Biochemist: Which surface of the target does the binder cover?

Structural biologist: The target is a cold shock domain-containing protein from Lachnospiraceae. The surface in question is made of beta strands and their adjoining loops, with exposed aromatic rings among many lysines.

Biochemist: Here are the sequences.

Target: MSSLMDEYLSQDREWGVITRFDTTKGYGFIKSKKDGASYFVHKSQCRSGCPEYGYLVEFSVGINKKTGKEQAENIIVIETPPYRKRYR

Starting binder, a 90-residue minibinder: SEREEYFRMFDYYLRQIRLLRAILKLLEEEGSEESEELQEMIRELIRIYFNIGMYYFELLEEEDEEEEEEEERIMEEAAEIYEGDEEENQ

Predicted structure:
């Protein structure tokens, strides 16, 4: 508990938007608000709900152990507009 | 640059949402019926600010062929790694 909290506090956190997510396969992309880069996200890194297109999330960048590439890690959902994404 | 300005505007509105959500959480934890109308006003502000923030985000999200190609490569790799015994749709 405290060691996991310490890890979160020591990490650089970013906010971003889920731009793609295949709910059947369980992975997609987050576009970072910091620099606009897209980061791979797998559902195993989601801490507070199932990610979907348009979700605003907080995350950190780490290395995927299976691919060796950067990915979004420890994803926390900040805001969810599931039905009313961009009504006029 | 214009893109840096759009990132700053996007960041600004997301920070406002963070503050509004903190206030809303406190009001919800209090559970007062007197604050229900205020809570609804705050939820509506969050929706408005989210839409404004997304407007700037979409200005940043011009199609980038290189980014799309890289994402497709990553999706293909992920299919092989995470779906070893599953088949793709026809």
């Amino acid at each position: 508990m405290s060691s996991l909290m310490d890890e979160y506090l020591s990490q650089d956190r970013e906010w971003g938007v889920i731009t793609r997510f295949d709910t059947t396969k369980g992975y997609g992309f987050i576009k970072s608000k910091k620099d606009g880069a897209s980061y791979f996200v797998h559902k195993s890194q989601c801490r507070s709900g199932c990610p979907e297109y348009g979700y605003l999330v907080e995350f950190s960048v780490g290395i995927n152990k299976k691919t060796g590439k950067e990915q979004a890690e420890n994803i926390i959902v900040i805001e969810t507009p599931p039905y009313r994404k961009r009504y006029r | 640059s214009e893109r840096e300005e759009y990132f700053r505007m996007f960041d600004y509105y997301l920070r406002q949402i963070r503050l509004l959500r903190a206030i809303l959480k406190l009001l919800e934890e209090e559970g007062s019926e007197e604050s229900e109308e205020l809570q609804e006003m705050i939820r509506e502000l969050i929706r408005i600010y989210f839409n404004i923030g997304m407007y700037y985000f979409e200005l940043l999200e011009e199609e980038d062929e290189e980014e799309e190609e890289e994402e497709e490569r990553i999706m293909e790799e992920a299919a092989e790694i995470y779906e070893g015994d599953e088949e793709e749709n026809q």

Each variant is built on the incumbent, the best design so far, and compared with it. What kind of evidence do we have?

Structural biologist: Every structure and every change in binding is a computed prediction, with nothing measured. The starting binder has no reliable placement on the target.

Biochemist: What does F7R do in the binder's first helix?

Structural biologist: It is predicted to bind about as well as the start. Neither the aromatic ring nor the positive charge gives a trustworthy pose, so there are no contacts to compare. Phe7 stays.

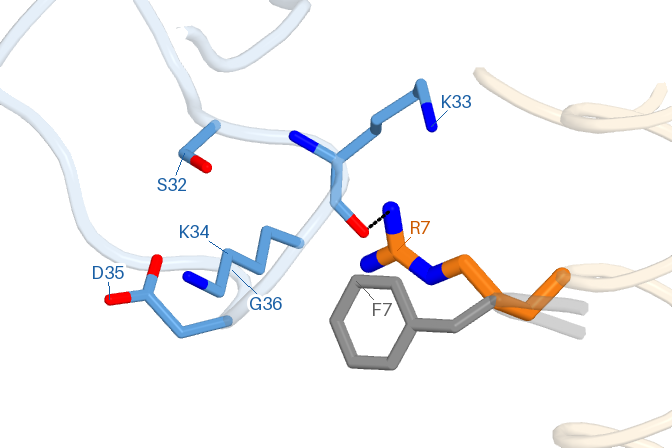
F7R near target residues Ser32 to Gly36, with the old side chain gray, the new one orange and the target's residues blue. In every panel, a dashed line is a polar contact in that particular model; the discussion ignores those that don't recur across predictions.

Biochemist: And I81L, in the third helix?

Structural biologist: Predicted binding is essentially unchanged. Moving a branch on this hydrophobic side chain leaves the placement uncertain, and the start remains the incumbent.

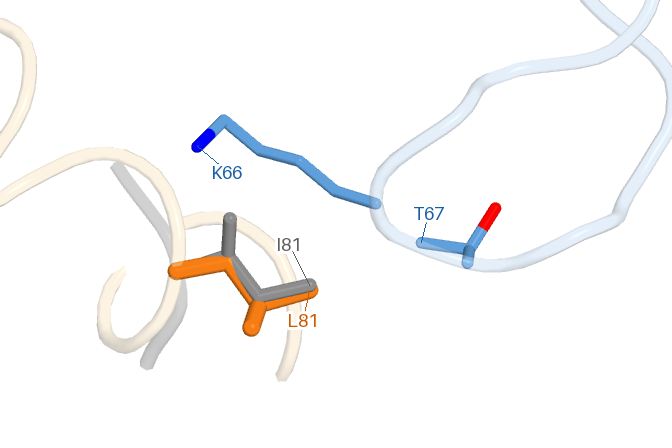
I81L beside the target's Lys66 and Thr67.

Biochemist: What about R18M, in the first helix?

Structural biologist: This variant is predicted to bind better and becomes the incumbent. A credible pose appears, with Met18 against the target's Trp15. A flexible, uncharged side chain probably suits that broad ring, and this mutation alone accounts for the gain.

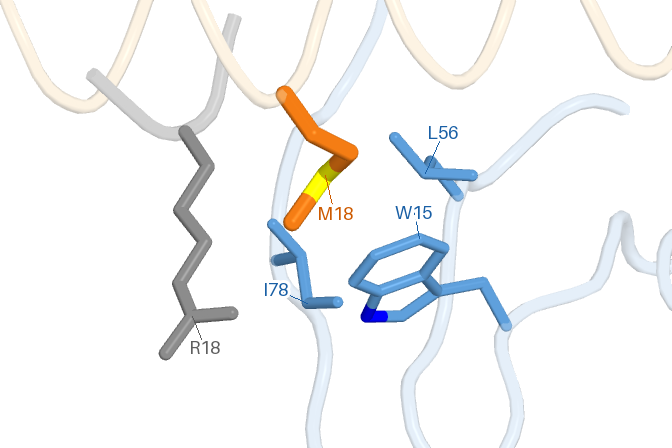
R18M with the target's Trp15, Leu56 and Ile78.

Biochemist: How does D85F fare, at the end of the third helix?

Structural biologist: It makes no real difference to predicted binding and is not kept. Asp85's salt bridge to the target's Lys66 goes, and phenylalanine finds no lasting partner, while the binder's Glu61 comes to rest against target Lys31. That bridge seems dispensable.

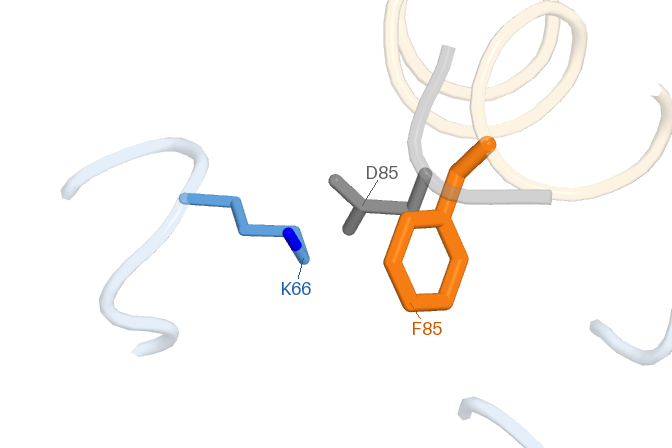
D85F near the target's Lys66.

Biochemist: Suppose we combine F7L and E83H.

Structural biologist: The pair is predicted to stabilize the complex, and both carry forward. Phe7 lay across the target's Lys33, Asp35 and Gly36, whereas the smaller leucine keeps only Asp35. Glu83 had no consistent partner, but His83 hydrogen-bonds to the backbone of target Lys25 and leans on that residue and Tyr27. This new foothold may help, though the two effects cannot be separated.

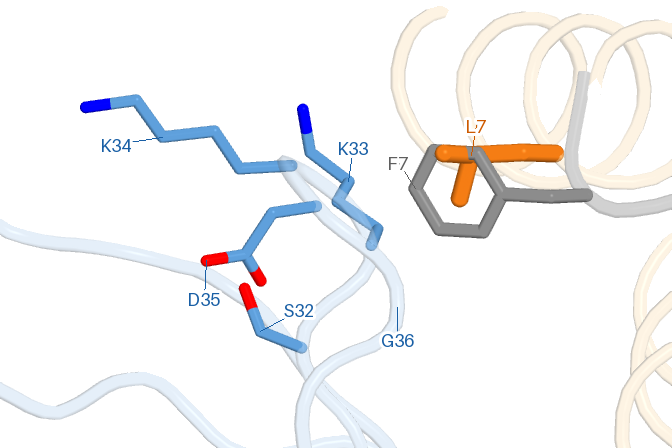
F7L beside the target's Ser32 to Gly36.

Biochemist: What happens with R15L, I46V and E77F, one in each helix?

Structural biologist: That variant is predicted to bind worse, so the incumbent stands. Leu15 removes a positive charge near the target's Lys33 but makes no lasting contact. Val46 only grazes target Glu79, as isoleucine did. Phe77 trades a salt bridge with target Lys69 for contact with Thr67, and losing that charge pair may outweigh any relief from repulsion.

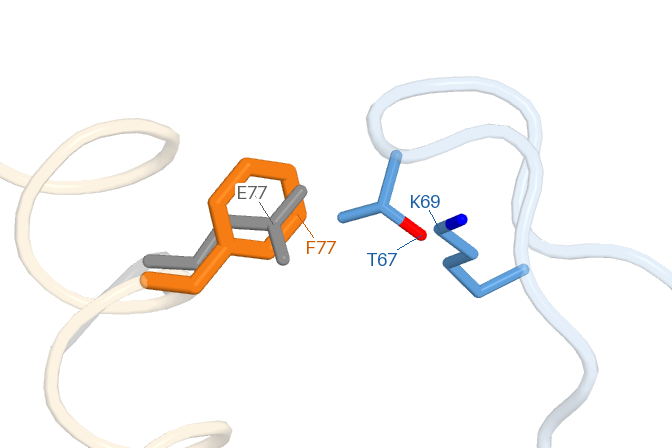
E77F with the target's Thr67 and Lys69.

Biochemist: And L14A with R21Q, both in the first helix?

Structural biologist: They are predicted to destabilize the complex severely and are dropped. No dependable pose remains. Leu14 rested on the target's Lys33 and Leu56, while Arg21 lay against target Ile78, hydrogen-bonded to its backbone and paired with Glu79. Alanine lacks the reach and glutamine the charge, so either could be responsible.

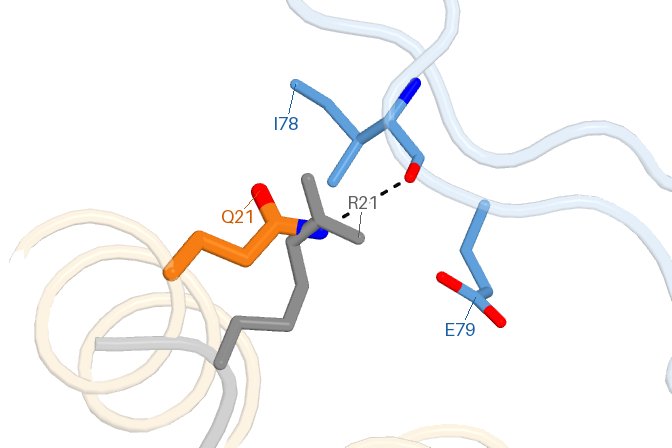
R21Q near the target's Ile78 and Glu79.

Biochemist: What of L7I, R15K and, in the second helix, E61D?

Structural biologist: Despite their similar chemistry, these are predicted to bind worse, and none is kept. Leu7's contact with the target's Asp35 fades with isoleucine, and Lys15 just brushes target Lys33. Glu61 lay against target Thr19 and Lys31, forming a salt bridge with the latter, but the shorter aspartate scarcely reaches them. Several small losses of fit may add up.

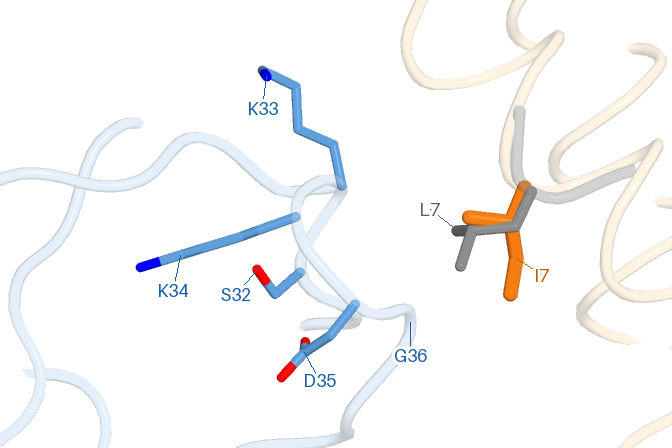
L7I beside the target's Ser32 to Gly36.

Biochemist: How about E58D and E61Y, in the second helix?

Structural biologist: The variant is predicted to bind far worse, leaving the incumbent in place. Asp58 loses a faint contact with the target's Tyr53. Tyr61 leaves target Thr19 and Lys31 for Lys33, Asp35 and Gly36, hydrogen-bonding to the Lys33 backbone. Meanwhile binder Leu7 loses target Asp35, and binder Phe10 loses target Val17. The bulky ring may be displacing the first helix.

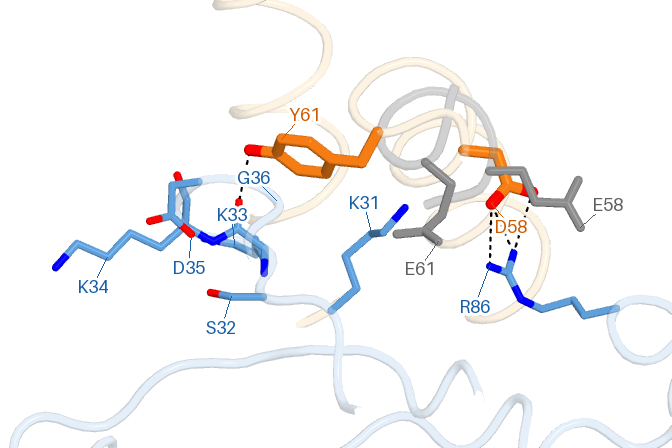
E61Y and E58D, with the old binder laid onto the new pose, near the target's Lys31 to Gly36 and Arg86.

Biochemist: What comes of D11S in the first helix, with E68Q and I74G in the third?

Structural biologist: Together they are predicted to stabilize the complex, giving a new incumbent. Ser11 replaces a salt bridge to the target's Lys33 with a hydrogen bond to its backbone. Gln68 stays at the fringe of target Arg20. Ile74 sat on target Phe29 and Phe40, while glycine only skims Phe29. Elsewhere, binder Glu67 and Glu71 gain hydrogen bonds to target Ser38 and Thr19, respectively, although binder His83 loses its contacts. Removing bulk may let the third helix settle differently, but no mutation is isolated.

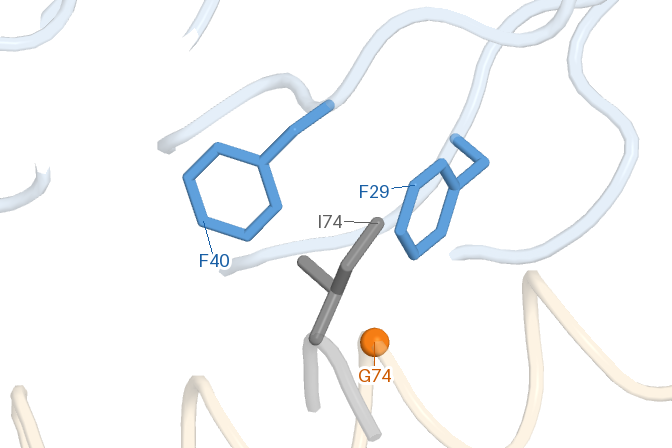
I74G beside the target's Phe29 and Phe40.

Biochemist: And M18H with F50L, in the first and second helices?

Structural biologist: This pair is predicted to bind much worse and is discarded. His18 still meets the target's Trp15. Phe50 spanned target Leu56 and the stretch from Glu79 to Pro82, but leucine misses Pro82. Binder Arg21 also loses its hydrogen bond to the backbone of target Ile78. The patch may need a full ring, though the more polar histidine could share the blame.

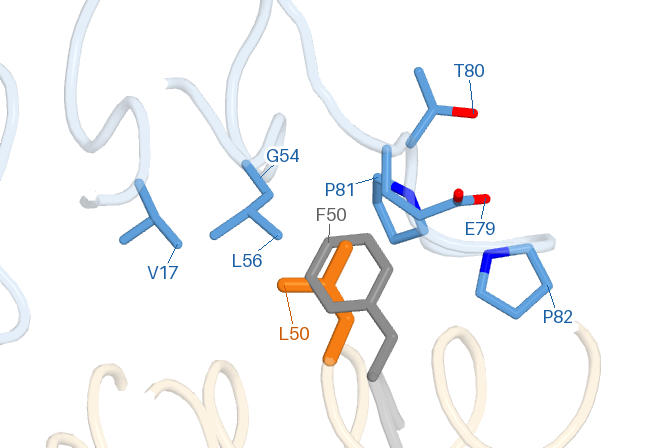
F50L with the target's Val17, Gly54, Leu56 and Glu79 to Pro82.

Biochemist: What about F50Q, F57Y and E58Y, all in the second helix?

Structural biologist: They are predicted to destabilize the complex greatly, so the incumbent holds. The binder can no longer be placed reliably. Glutamine puts a polar amide where Phe50 covered the target's leucine and prolines. Tyrosine adds a hydroxyl where Phe57 fitted among target Val17, Thr19, Lys31 and Tyr53. Both seem likelier causes than replacing Glu58, which hardly reached the target.

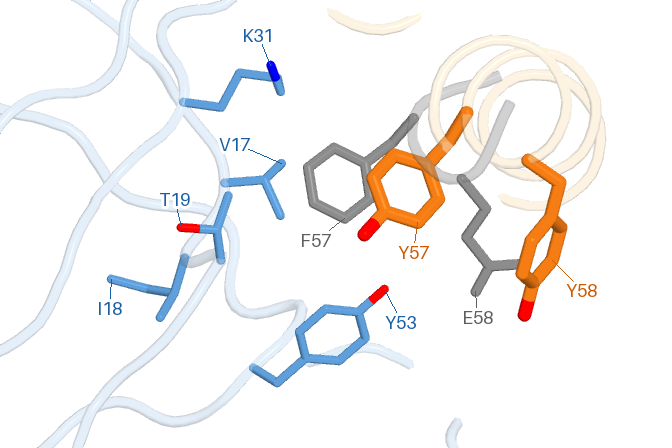
F57Y and E58Y, with the variant laid onto the earlier design's pose, near the target's Val17 to Thr19, Lys31 and Tyr53.

Biochemist: Take I46K and F57Y in the second helix, with Y82S in the third.

Structural biologist: The variant is predicted to bind far worse and is set aside. Again the pose is uncertain. Ile46 lay against the target's Glu79, and a potential charge partner there does not rescue the design. Tyr82 nestled among target Tyr27, Phe40, His42 and Lys66 and hydrogen-bonded to Asn64, a space serine could hardly fill. F57Y is suspect too, but not isolated.

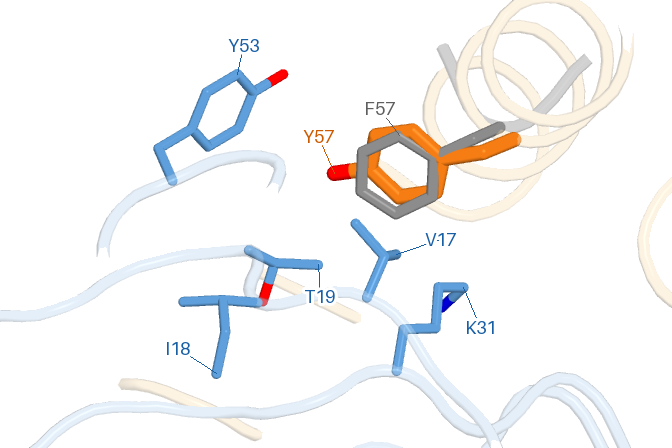
F57Y near the target's Val17 to Thr19, Lys31 and Tyr53.

Biochemist: How do N51S and E61I fare, in the second helix?

Structural biologist: This variant is predicted to bind better and takes over as incumbent. Ser51 touches the target's Pro82 more lightly than asparagine did. Ile61 gives up the salt bridge to target Lys31 and only brushes it, Thr19 and Tyr53, so local contacts do not explain the gain. It may arise elsewhere, as binder Glu58 meets target Lys85 and binder His83 regains Lys25. The bridge at position 61 appears optional, so its loss alone is unlikely to explain the aspartate and tyrosine variants.

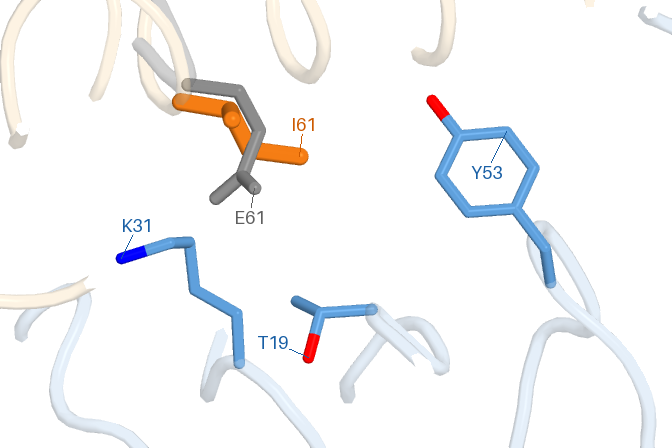
E61I with the target's Thr19, Lys31 and Tyr53.

Biochemist: And F50H with A79G, in the third helix?

Structural biologist: These are predicted to destabilize the complex sharply, and neither is kept. His50 hydrogen-bonds to the backbone of the target's Gly54 and Thr80 but loses Leu56. Ala79's backbone hydrogen bond to target Tyr27 disappears with glycine, and the pose shifts. New polar bonds may be poor compensation for nonpolar contact, and glycine could also loosen the helix.

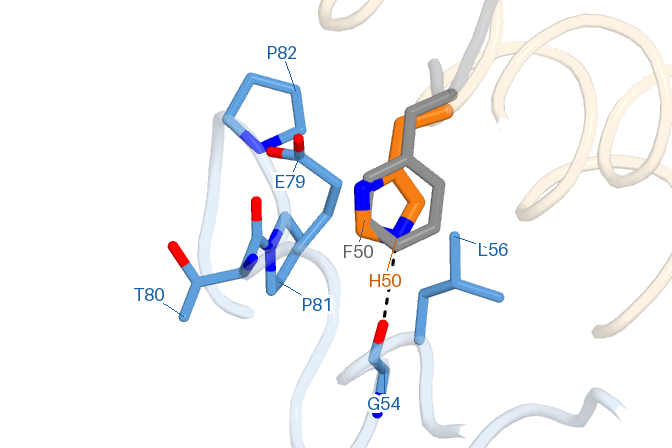
F50H with the target's Gly54, Leu56 and Glu79 to Pro82.

Biochemist: What do L20A, in the first helix, and D85E do?

Structural biologist: Predicted binding stays about level, and the incumbent is retained. Neither position holds on to the target before or after, which probably explains the tolerance.

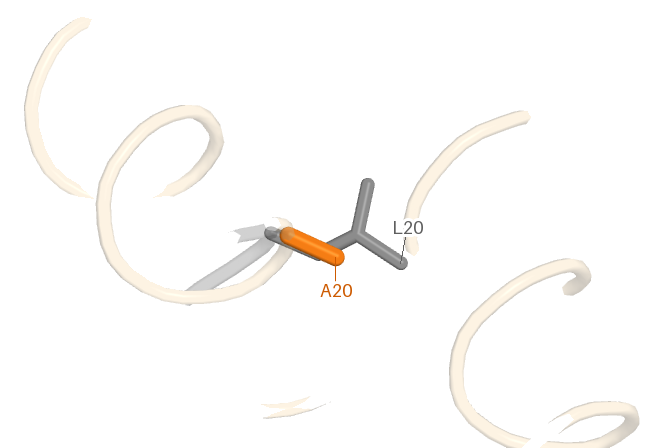
L20A, with no target residue close enough to be drawn.

Biochemist: What about E72D, in the third helix, and N89D, in the tail?

Structural biologist: The variant is predicted to bind much like the incumbent and is not adopted. Asp72 preserves the salt bridge to the target's Arg20, and position 89 stays free. Binder Glu58 loses its bridge to target Lys85 at no evident cost.

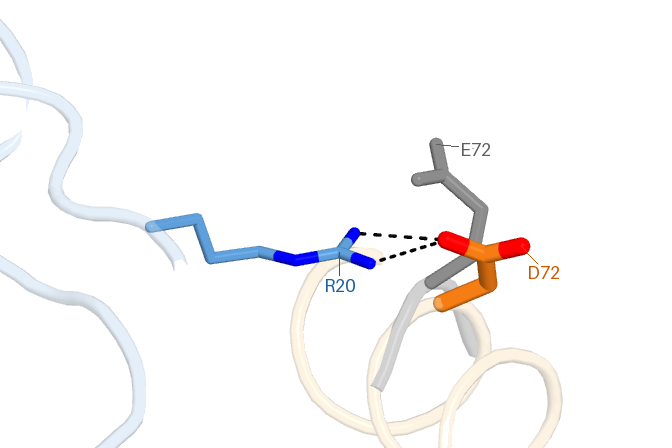
E72D beside the target's Arg20.

Biochemist: Suppose F50H comes with L60F, also in the second helix.

Structural biologist: That combination is predicted to bind far worse and is rejected. No convincing pose survives. Besides the loss of Phe50's contacts, a larger ring replaces Leu60 against the target's Lys31 and may crowd it.

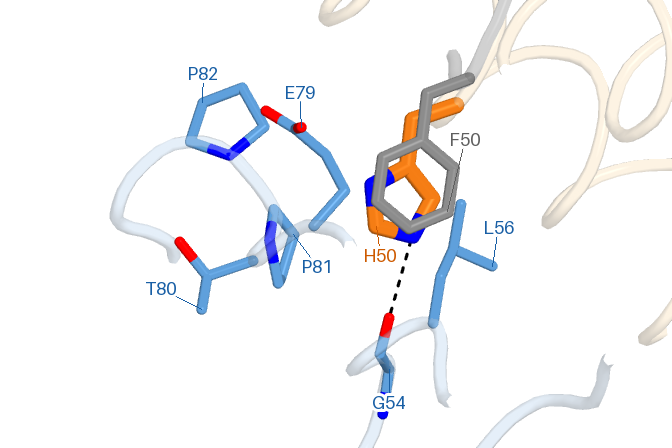
F50H near the target's Gly54, Leu56 and Glu79 to Pro82.

Biochemist: And F50M, E58L and L60F?

Structural biologist: They are predicted to destabilize the complex heavily, so the incumbent stays. The placement is again unreliable. Methionine is hydrophobic but lacks Phe50's flat face, Leu58 cannot form a salt bridge with the target's Lys85, and Phe60 may crowd target Lys31. Their shares cannot be untangled.

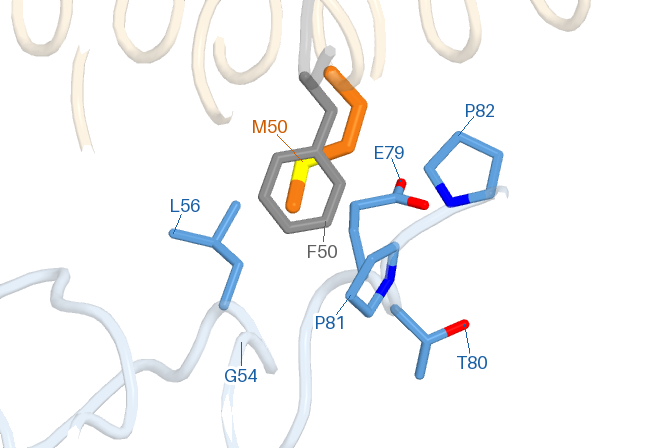
F50M near the target's Gly54, Leu56 and Glu79 to Pro82.

Biochemist: Which design is best overall?

Structural biologist: The one carrying F7L, D11S, R18M, N51S, E61I, E68Q, I74G and E83H. It is predicted to bind far better than the start, with a confidently modelled interface.

Final binder: SEREEYLRMFSYYLRQIMLLRAILKLLEEEGSEESEELQEMIRELIRIYFSIGMYYFELLIEEDEEEQEEEERGMEEAAEIYHGDEEENQ

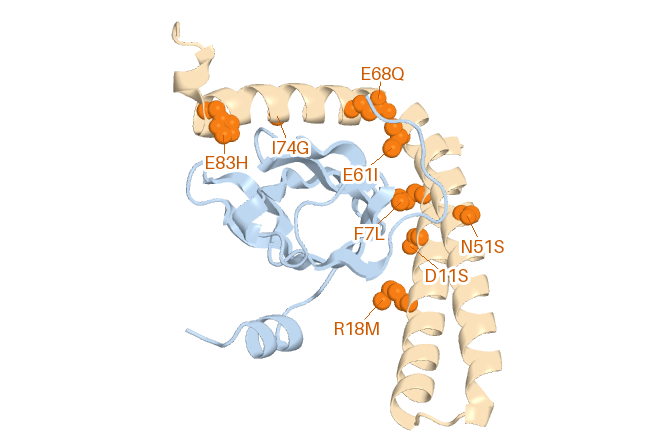
The whole final complex, with the target pale blue, the binder pale orange and side chains that differ from the start as orange spheres.

Biochemist: So what does this target want from a binder?

Structural biologist: The predictions favor nonpolar anchors from all three helices. In the first, binder Met18 covers target Trp15, the only gain traced to one mutation, and Leu14 meets target Leu56. In the second, binder Phe50 covers the target's Leu56 and prolines, with Phe57 over its Val17 and Tyr53. In the third, binder Tyr82 fills the target's aromatic cluster of Tyr27, Phe40 and His42.

Around these, they favor complementary charges: binder Arg21 by target Glu79, acidic side chains at binder positions 71 and 72 by target Arg20, and binder Glu77 by target Lys69. Small residues at binder positions 11, 51 and 74 and isoleucine at 61 fit too, though each arrived with other mutations.

The predictions argue against replacing Phe50, adding a hydroxyl at 57, putting rings at 60 or 61, or shortening Leu14, Arg21 or Tyr82. Every such variant is predicted to bind far worse, although none isolates a single cause.